# Changing a nanobody against the Smr domain of MutS2

The target is the Smr domain of endonuclease MutS2 from Thermomicrobium roseum.

Target sequence: IHLRGLHVEEALDRLDRYLDRAVRAGLPWVRVVHGKGTGTLRQAIHAFLRDHPLVKSWELAGPHEGGLGVTVVYLE

Starting nanobody, numbered sequentially along the chain: EVQLVESGGGLVQAGGSLRLFCAASGFTLSGYSVAWLRQAPGKRREWVAYIFLRGSAIYADSVRDRFTISRDNAKNTVSLQMNSLKPEDTAIYFCAAARGFSVSRLSNEDSYAHWGQGTQVTVSS

Modelled complex:
């Protein structure tokens, strides 16, 4: 899912709906593209993921997979 | 009776700090996500800070790095530390509680089950 450039409220609303659909589809993990920017969107997404009931864990992508601009989310 | 009550508002000079408090009675905040919203004169009420059930927090761009939301479930309170205040932060500040985990429409009145009456913050230049 691509959230780059969105305001926090819009980005989290879209991400929440996407995670619900992904879990229902049986996906083991998803990629979240948020960009580097000022870090505002990235920090908000990480705070959201930390407390999200459908999220098992998450990590930033490796240097060859998008680095600080992408988070890989592992689903319950 | 179920209530949220805000306190700590007032008049402060630009660059100053205030700490707002939100106290719940008649229910426990531990099952709620809590927001601070503000309404400036002539503007729509907008979300500024949101704290999830387990204490993770998110902030609007306009207040990031200046405001800190905290919860104290033992005291049944949430607080908003506001630093480096600007005249544009002048508004009525509302505390609101959302049942369970929710991030849908953070500025939407219908997203919150309980609301406080608001506390005025005025930042002079």
């Amino acid at each position: 899912i691509h959230l780059r450039g969105l305001h926090v409220e819009e980005a989290l609303d879209r991400l929440d709906r996407y995670l619900d659909r992904a879990v229902r589809a049986g996906l083991p993990w998803v990629r979240v593209v948020h960009g580097k920017g000022t870090g505002t969107l990235r920090q908000a997404i990480h705070a959201f993921l930390r407390d999200h009931p459908l999220v098992k864990s998450w990590e930033l992508a490796g240097p060859h997979e998008g680095g600080l601009g992408v988070t890989v989310v592992y689903l319950e | 009776e179920v209530q949220l009550v805000e306190s700590g508002g007032g008049l402060v000079q630009a660059g100053g700090s205030l700490r707002l408090f939100c106290a719940a009675s008649g229910f426990t905040l531990s099952g709620y996500s809590v927001a601070w919203l503000r309404q400036a004169p002539g503007k729509r009420r907008e979300w500024v800070a949101y704290i999830f059930l387990r204490g993770s927090a998110i902030y609007a761009d306009s207040v990031r790095d200046r405001f800190t939301i905290s919860r104290d479930n033992a005291k049944n309170t949430v607080s908003l530390q506001m630093n480096s205040l600007k005249p544009e932060d002048t508004a009525i500040y509302f505390c609101a509680a959302a049942r369970g985990f929710s991030v849908s429409r953070l500025s939407n009145e219908d997203s919150y089950a309980h609301w406080g009456q608001g506390t005025q913050v005025t930042v002079s230049s």

All structures and binding effects here are model predictions, so experiments might show something different.

## Tryptophan in place of Ser56, glutamine in place of Phe101

The first mutant changes the binder's Ser56 in CDR2 and Phe101 in CDR3. The starting design has no reliable placement on the target, so neither residue has known partners.

Following these changes, the binder is predicted to bind less tightly than the starting design. Its placement stays uncertain, and the effect of adding one aromatic side chain cannot be separated from that of removing another. Both changes are dropped.

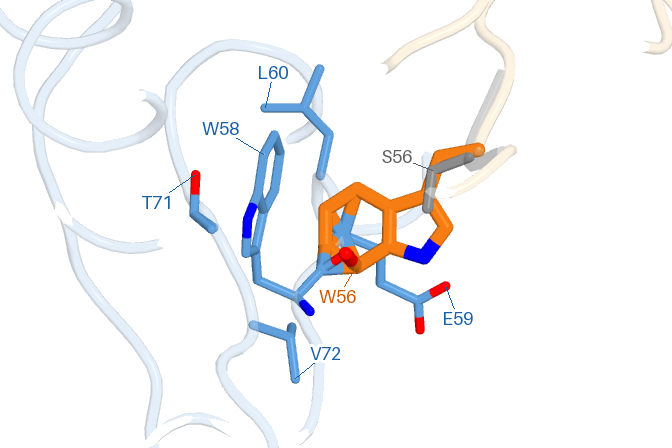
Tryptophan in place of Ser56 near target Trp58, Glu59 and Leu60, with the old binder laid onto the new pose, the old side chain gray, the new one orange and target residues blue. Each close-up shows one of several predicted models, with close polar atoms joined by dashes; the text goes by what most predictions agree on, which may be fewer bonds.

## Isoleucine in place of Val103

This change adds a carbon to the binder's Val103, a CDR3 residue whose contacts are likewise unknown.

Given isoleucine, the mutant is expected to fall short of the starting design in binding. No trustworthy complex emerges to explain why, and valine stays.

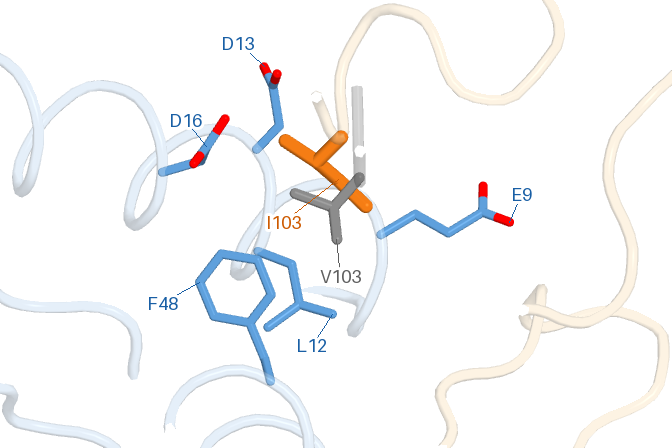
Isoleucine in place of Val103, with target Leu12, Asp16 and Phe48.

## Tyrosine in place of Ile58, asparagine in place of Arg105

The binder gains an aromatic ring at Ile58 in CDR2 and loses the positive charge of Arg105 in CDR3. Neither old residue has assignable contacts.

The predicted result for binding is a loss relative to the starting design. With the complex still unresolved, either change could be responsible, and neither is kept.

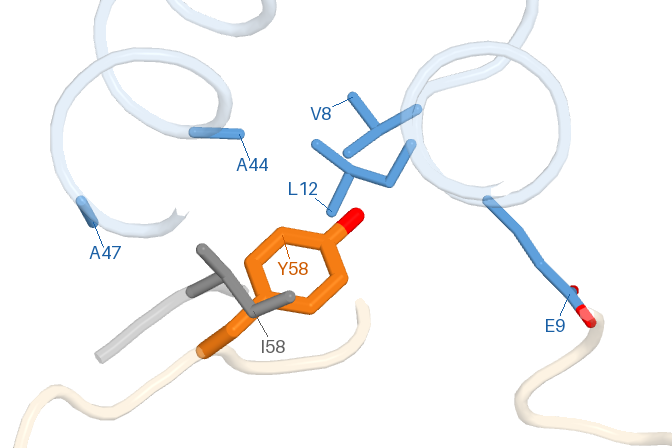
Tyrosine in place of Ile58, with target Val8, Leu12 and Ala44.

## Arginine in place of Gly55

A long, positively charged side chain is added at the binder's Gly55 in CDR2, which has no established partner.

Following this change, the binder is predicted to bind slightly less tightly than the starting design. Its position is too uncertain for contacts to explain the small difference. Glycine remains.

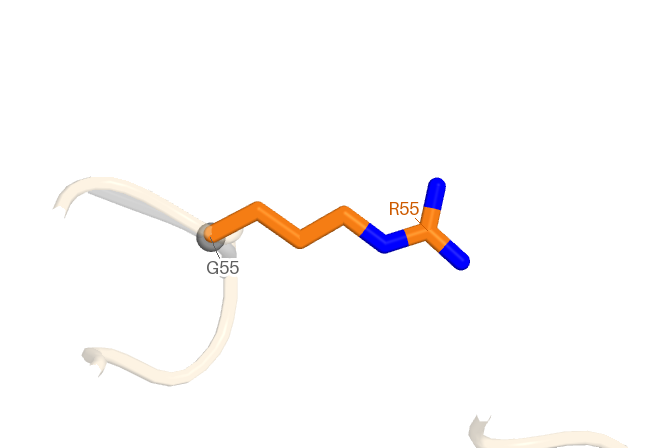
Arginine in place of Gly55, with no target residue near enough to draw.

## Lysine in place of Arg54, proline in place of Glu109

This mutant keeps a positive charge at the binder's position 54 in CDR2 and trades an acid for proline in CDR3. The contacts of both old residues are undetermined.

Given the pair, the mutant is expected to slightly surpass the starting design in binding. The model now places it with confidence. Lys54 rests against target Asp51 and hydrogen-bonds to it through its own backbone, while Pro109 makes no lasting target contact. Lysine may fit better beside the acid, or proline may stiffen CDR3, but the two effects cannot be separated. Both changes carry forward in the best design so far.

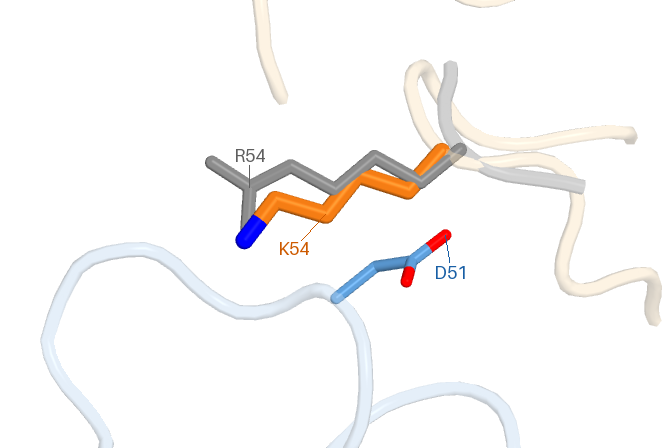
Lysine in place of Arg54, with target Asp51.

## Threonine in place of both Ser56 and Ala57

In CDR2, the binder's Ser56 lies against target Ala47 and hydrogen-bonds to target Asp51 through both backbone and side chain. Its neighbor Ala57 only grazes Ala47.

For this mutant, the computed result is a loss in binding relative to the best design so far. The placement becomes unreliable again. Threonine offers a hydroxyl as serine does, but it branches next to the backbone and may crowd the loop at either position. Both changes are discarded.

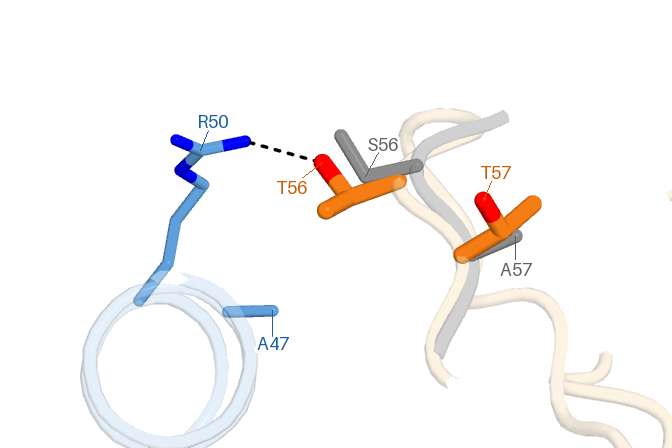
Threonine in place of Ser56 and Ala57 near target Ala47 and Arg50, with the old binder laid onto the new pose.

## Proline in place of Arg105

The binder's Arg105 in CDR3 makes only glancing contact with Glu9, on a target helix.

Following the change to proline, the binder is predicted to bind far more tightly than the best design so far. Pro105 itself has no persistent target contact, but the interface shifts. In CDR2, Gly55 gains a backbone hydrogen bond to target Asp51, and Ser56 settles against the same residue. In CDR3, Ser104 loses its hydrogen bond to target Asp13, and the backbones of Leu106 and Ser107 lose theirs to target Glu9.

Proline restricts backbone rotation, so it may favor a CDR3 shape that seats the whole binder better, even at the cost of hydrogen bonds. Pro105 carries forward.

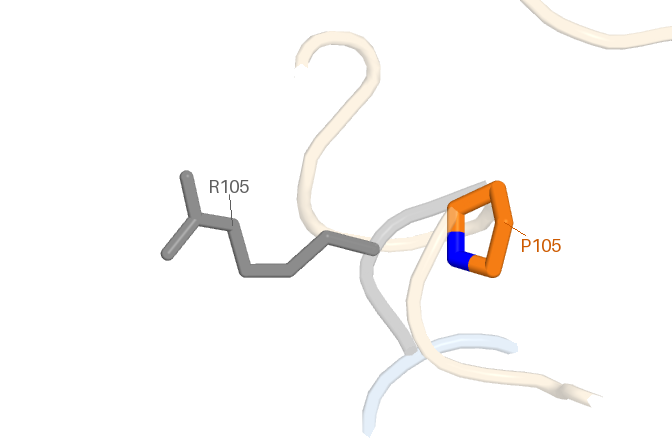
Proline in place of Arg105, with the old binder laid onto the new pose and no target residue near enough to draw.

## Glutamate in place of Phe52

The ring of the binder's Phe52 in CDR2 presses against target Phe48 and Asp51.

Given glutamate, the mutant is expected to fall far short of the best design so far in binding. It can no longer be placed reliably. The change probably removes useful aromatic packing while bringing a negative charge toward the acidic Asp51. Phe52 is retained.

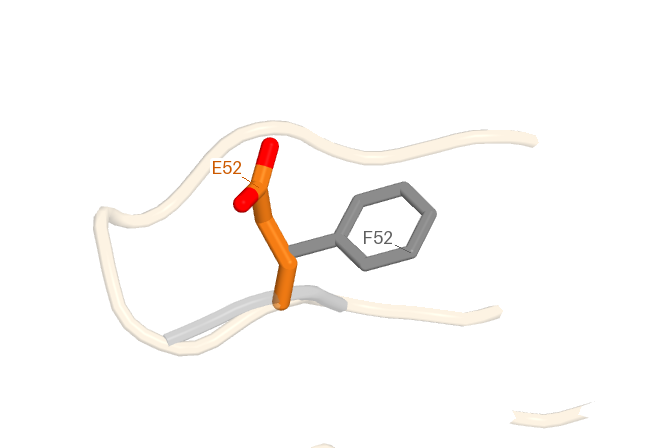
Glutamate in place of Phe52, with the old binder laid onto the new pose and no target residue within drawing range.

## Histidine in place of Gly55

The binder's Gly55 now hydrogen-bonds through its backbone to target Asp51.

The predicted result for binding is a large loss relative to the best design so far. His55 only brushes Asp51, without that bond, and the binder's framework residue Trp47 loses contact with target Val8. Glycine allows backbone angles that other residues adopt poorly, and this loop may need them. Histidine is dropped.

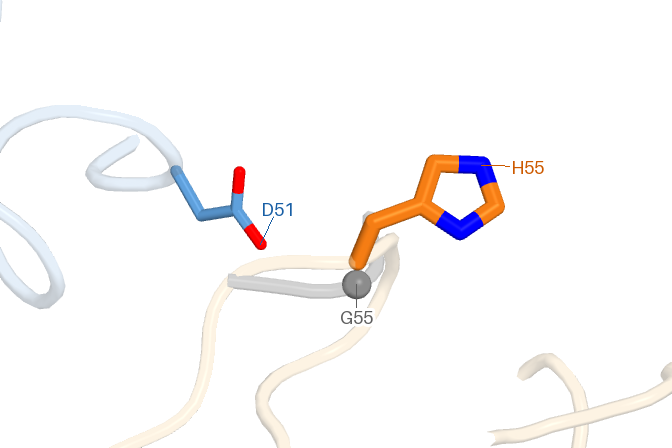
Histidine in place of Gly55, with target Asp51.

## Alanine in place of Ser111

This change removes the hydroxyl from the binder's Ser111, a CDR3 residue with no consistent target contact.

Following it, the binder is predicted to bind about as tightly as the best design so far. Ala111 has no regular partner either, and a new hydrogen bond between binder Ser56 and target Arg50 brings no evident benefit. The hydroxyl seems dispensable, but alanine is not adopted.

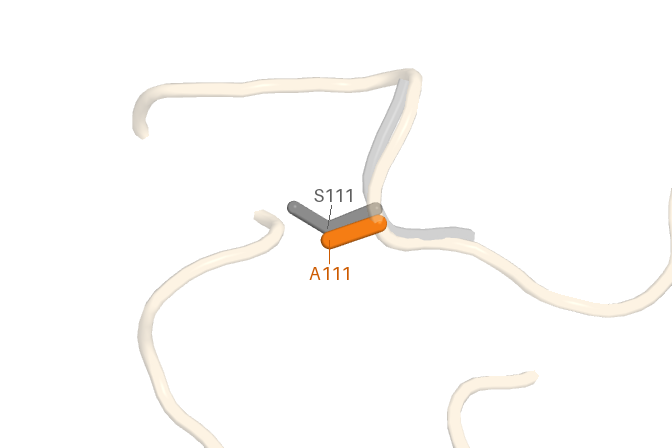
Alanine in place of Ser111, with no target residue close enough to show.

## Leucine in place of Ile58, glutamine in place of Phe101

The binder's Ile58 touches target Ala44. Its Phe101 nestles where a target helix gives way to a loop, against Phe48, Asp51, His52 and Pro53.

Given both changes, the mutant is expected to fall far below the best design so far in binding. Its position on the target becomes uncertain. Flexible, polar glutamine is probably a poor substitute for a broad ring, though leucine may share the blame. Neither is kept.

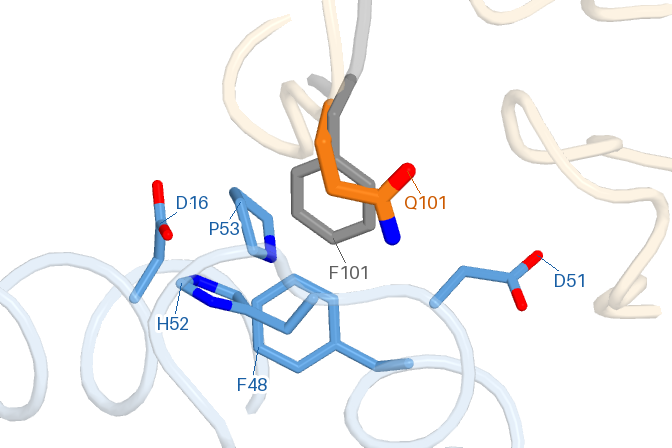
Glutamine in place of Phe101, with target Phe48, Asp51, His52 and Pro53.

## Valine in place of Gly55

This mutant puts a branched side chain on the binder's Gly55, whose backbone bonds to target Asp51.

The computed result is a loss in binding relative to the best design so far. Val55 keeps the bond, and binder Ser56 gains one to the backbone of target Ala47, but binder Trp47 again loses contact with target Val8. Arginine, histidine and valine all fare worse to differing degrees, which suggests that this position suits having no side chain. Glycine stays.

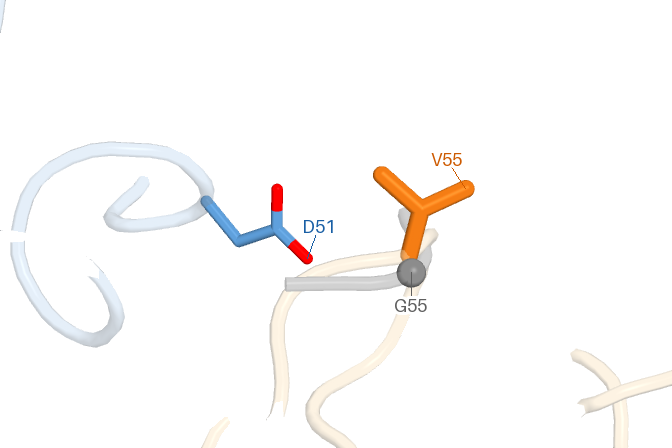
Valine in place of Gly55, with target Asp51.

## Tyrosine in place of Phe101

A hydroxyl is added to the binder's Phe101, the ring that meets target Phe48, Asp51, His52 and Pro53.

Following this change, the binder is predicted to bind less tightly than the best design so far. Tyr101 keeps those contacts and adds a hydrogen bond to the backbone of Phe48, so the contacts alone do not explain the loss. Stripping water from the hydroxyl may cost more than the bond returns. Phenylalanine remains.

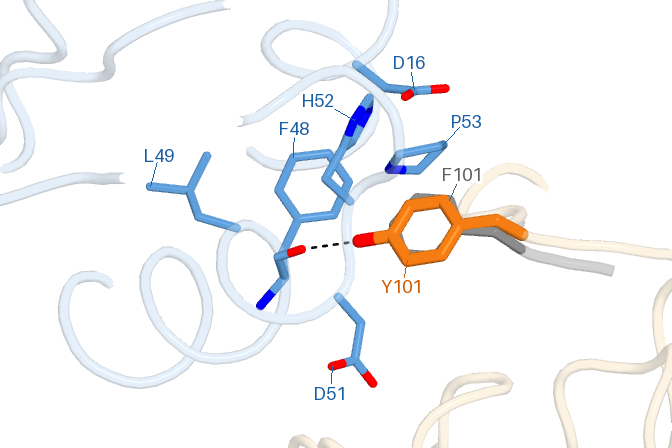
Tyrosine in place of Phe101, with target Phe48, Asp51, His52 and Pro53.

## Glutamate in place of Ser111

A negative charge is introduced at the binder's Ser111, which has no stable partner on the target.

Given glutamate, the mutant is expected to surpass the best design so far in binding. Glu111 also makes no lasting target contact, so direct interactions do not explain the gain. Since alanine makes little difference here, the charge or length of glutamate may matter, perhaps by influencing the shape of CDR3. Glu111 carries forward.

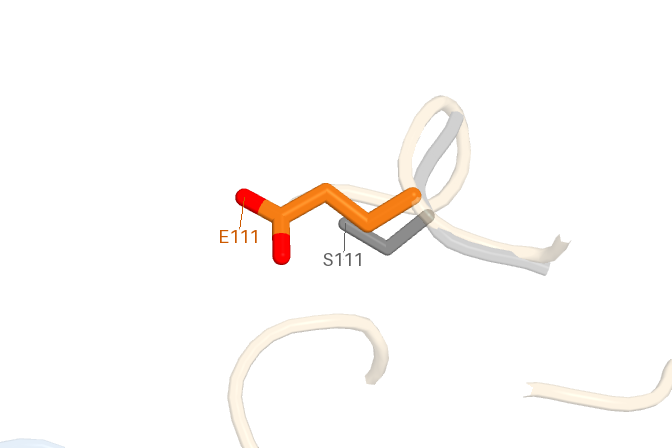
Glutamate in place of Ser111, with no target residue near enough to draw.

## Leucine in place of Ile58

The binder's Ile58, which lies against target Ala44, is now swapped for its isomer with no accompanying change.

The predicted result for binding is a loss relative to the best design so far. Leu58 touches target Leu12 as well as Ala44, but the added contact does not help. Isoleucine's branching near the backbone may better support the local shape of CDR2, and Ile58 stays.

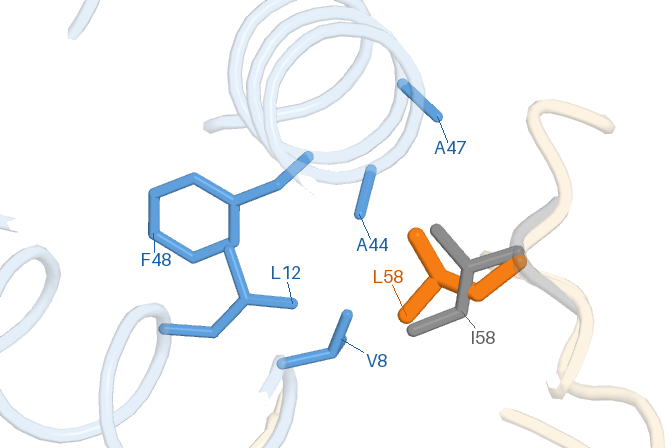
Leucine in place of Ile58, with target Leu12, Ala44 and Phe48.

## The final design and what the target asks of a binder

The best design overall has lysine in place of Arg54, proline in place of both Arg105 and Glu109, and glutamate in place of Ser111. It is predicted to bind far better than the starting design, with a confidently modelled interface.

Final sequence: EVQLVESGGGLVQAGGSLRLFCAASGFTLSGYSVAWLRQAPGKRREWVAYIFLKGSAIYADSVRDRFTISRDNAKNTVSLQMNSLKPEDTAIYFCAAARGFSVSPLSNPDEYAHWGQGTQVTVSS

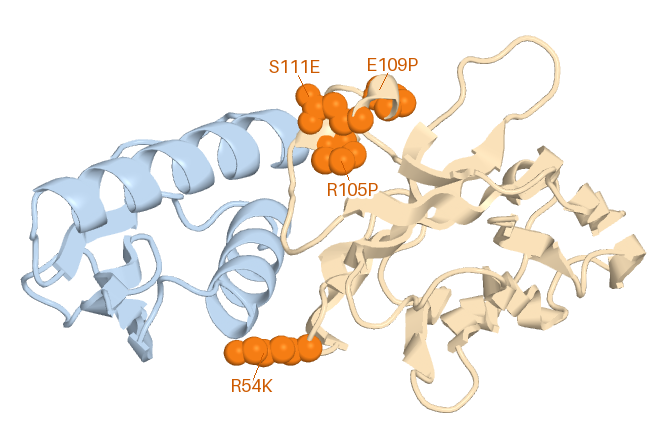
The whole final complex, with the target pale blue, the binder pale orange and the side chains that differ from the start as orange spheres.

The predictions favor a binder that surrounds target Phe48 with nonpolar side chains: phenylalanines at 52 and 101, and valine at 103, which also meets target Leu12 and Asp16. They favor a compact CDR2 that hydrogen-bonds to target Asp51 through the backbones of Lys54, Gly55 and Ser56 and through the serine hydroxyl, with Ile58 against target Ala44.

Untested binder positions complete the modelled interface. Trp47 lies against target Val8 and Glu9, and Leu106 against Glu9. In the framework, Asp61 and Arg64 hydrogen-bond to target Thr40, and Arg64 also to target Gln43.

Away from direct contact, the predictions favor proline at binder position 105 and glutamate at 111, while Pro109 is supported only together with Lys54. They argue against an acid at 52, a side chain at 55, paired threonines at 56 and 57, and even close substitutes for Ile58, Phe101 or Val103. An extra hydrogen bond or contact is not enough by itself to improve predicted binding.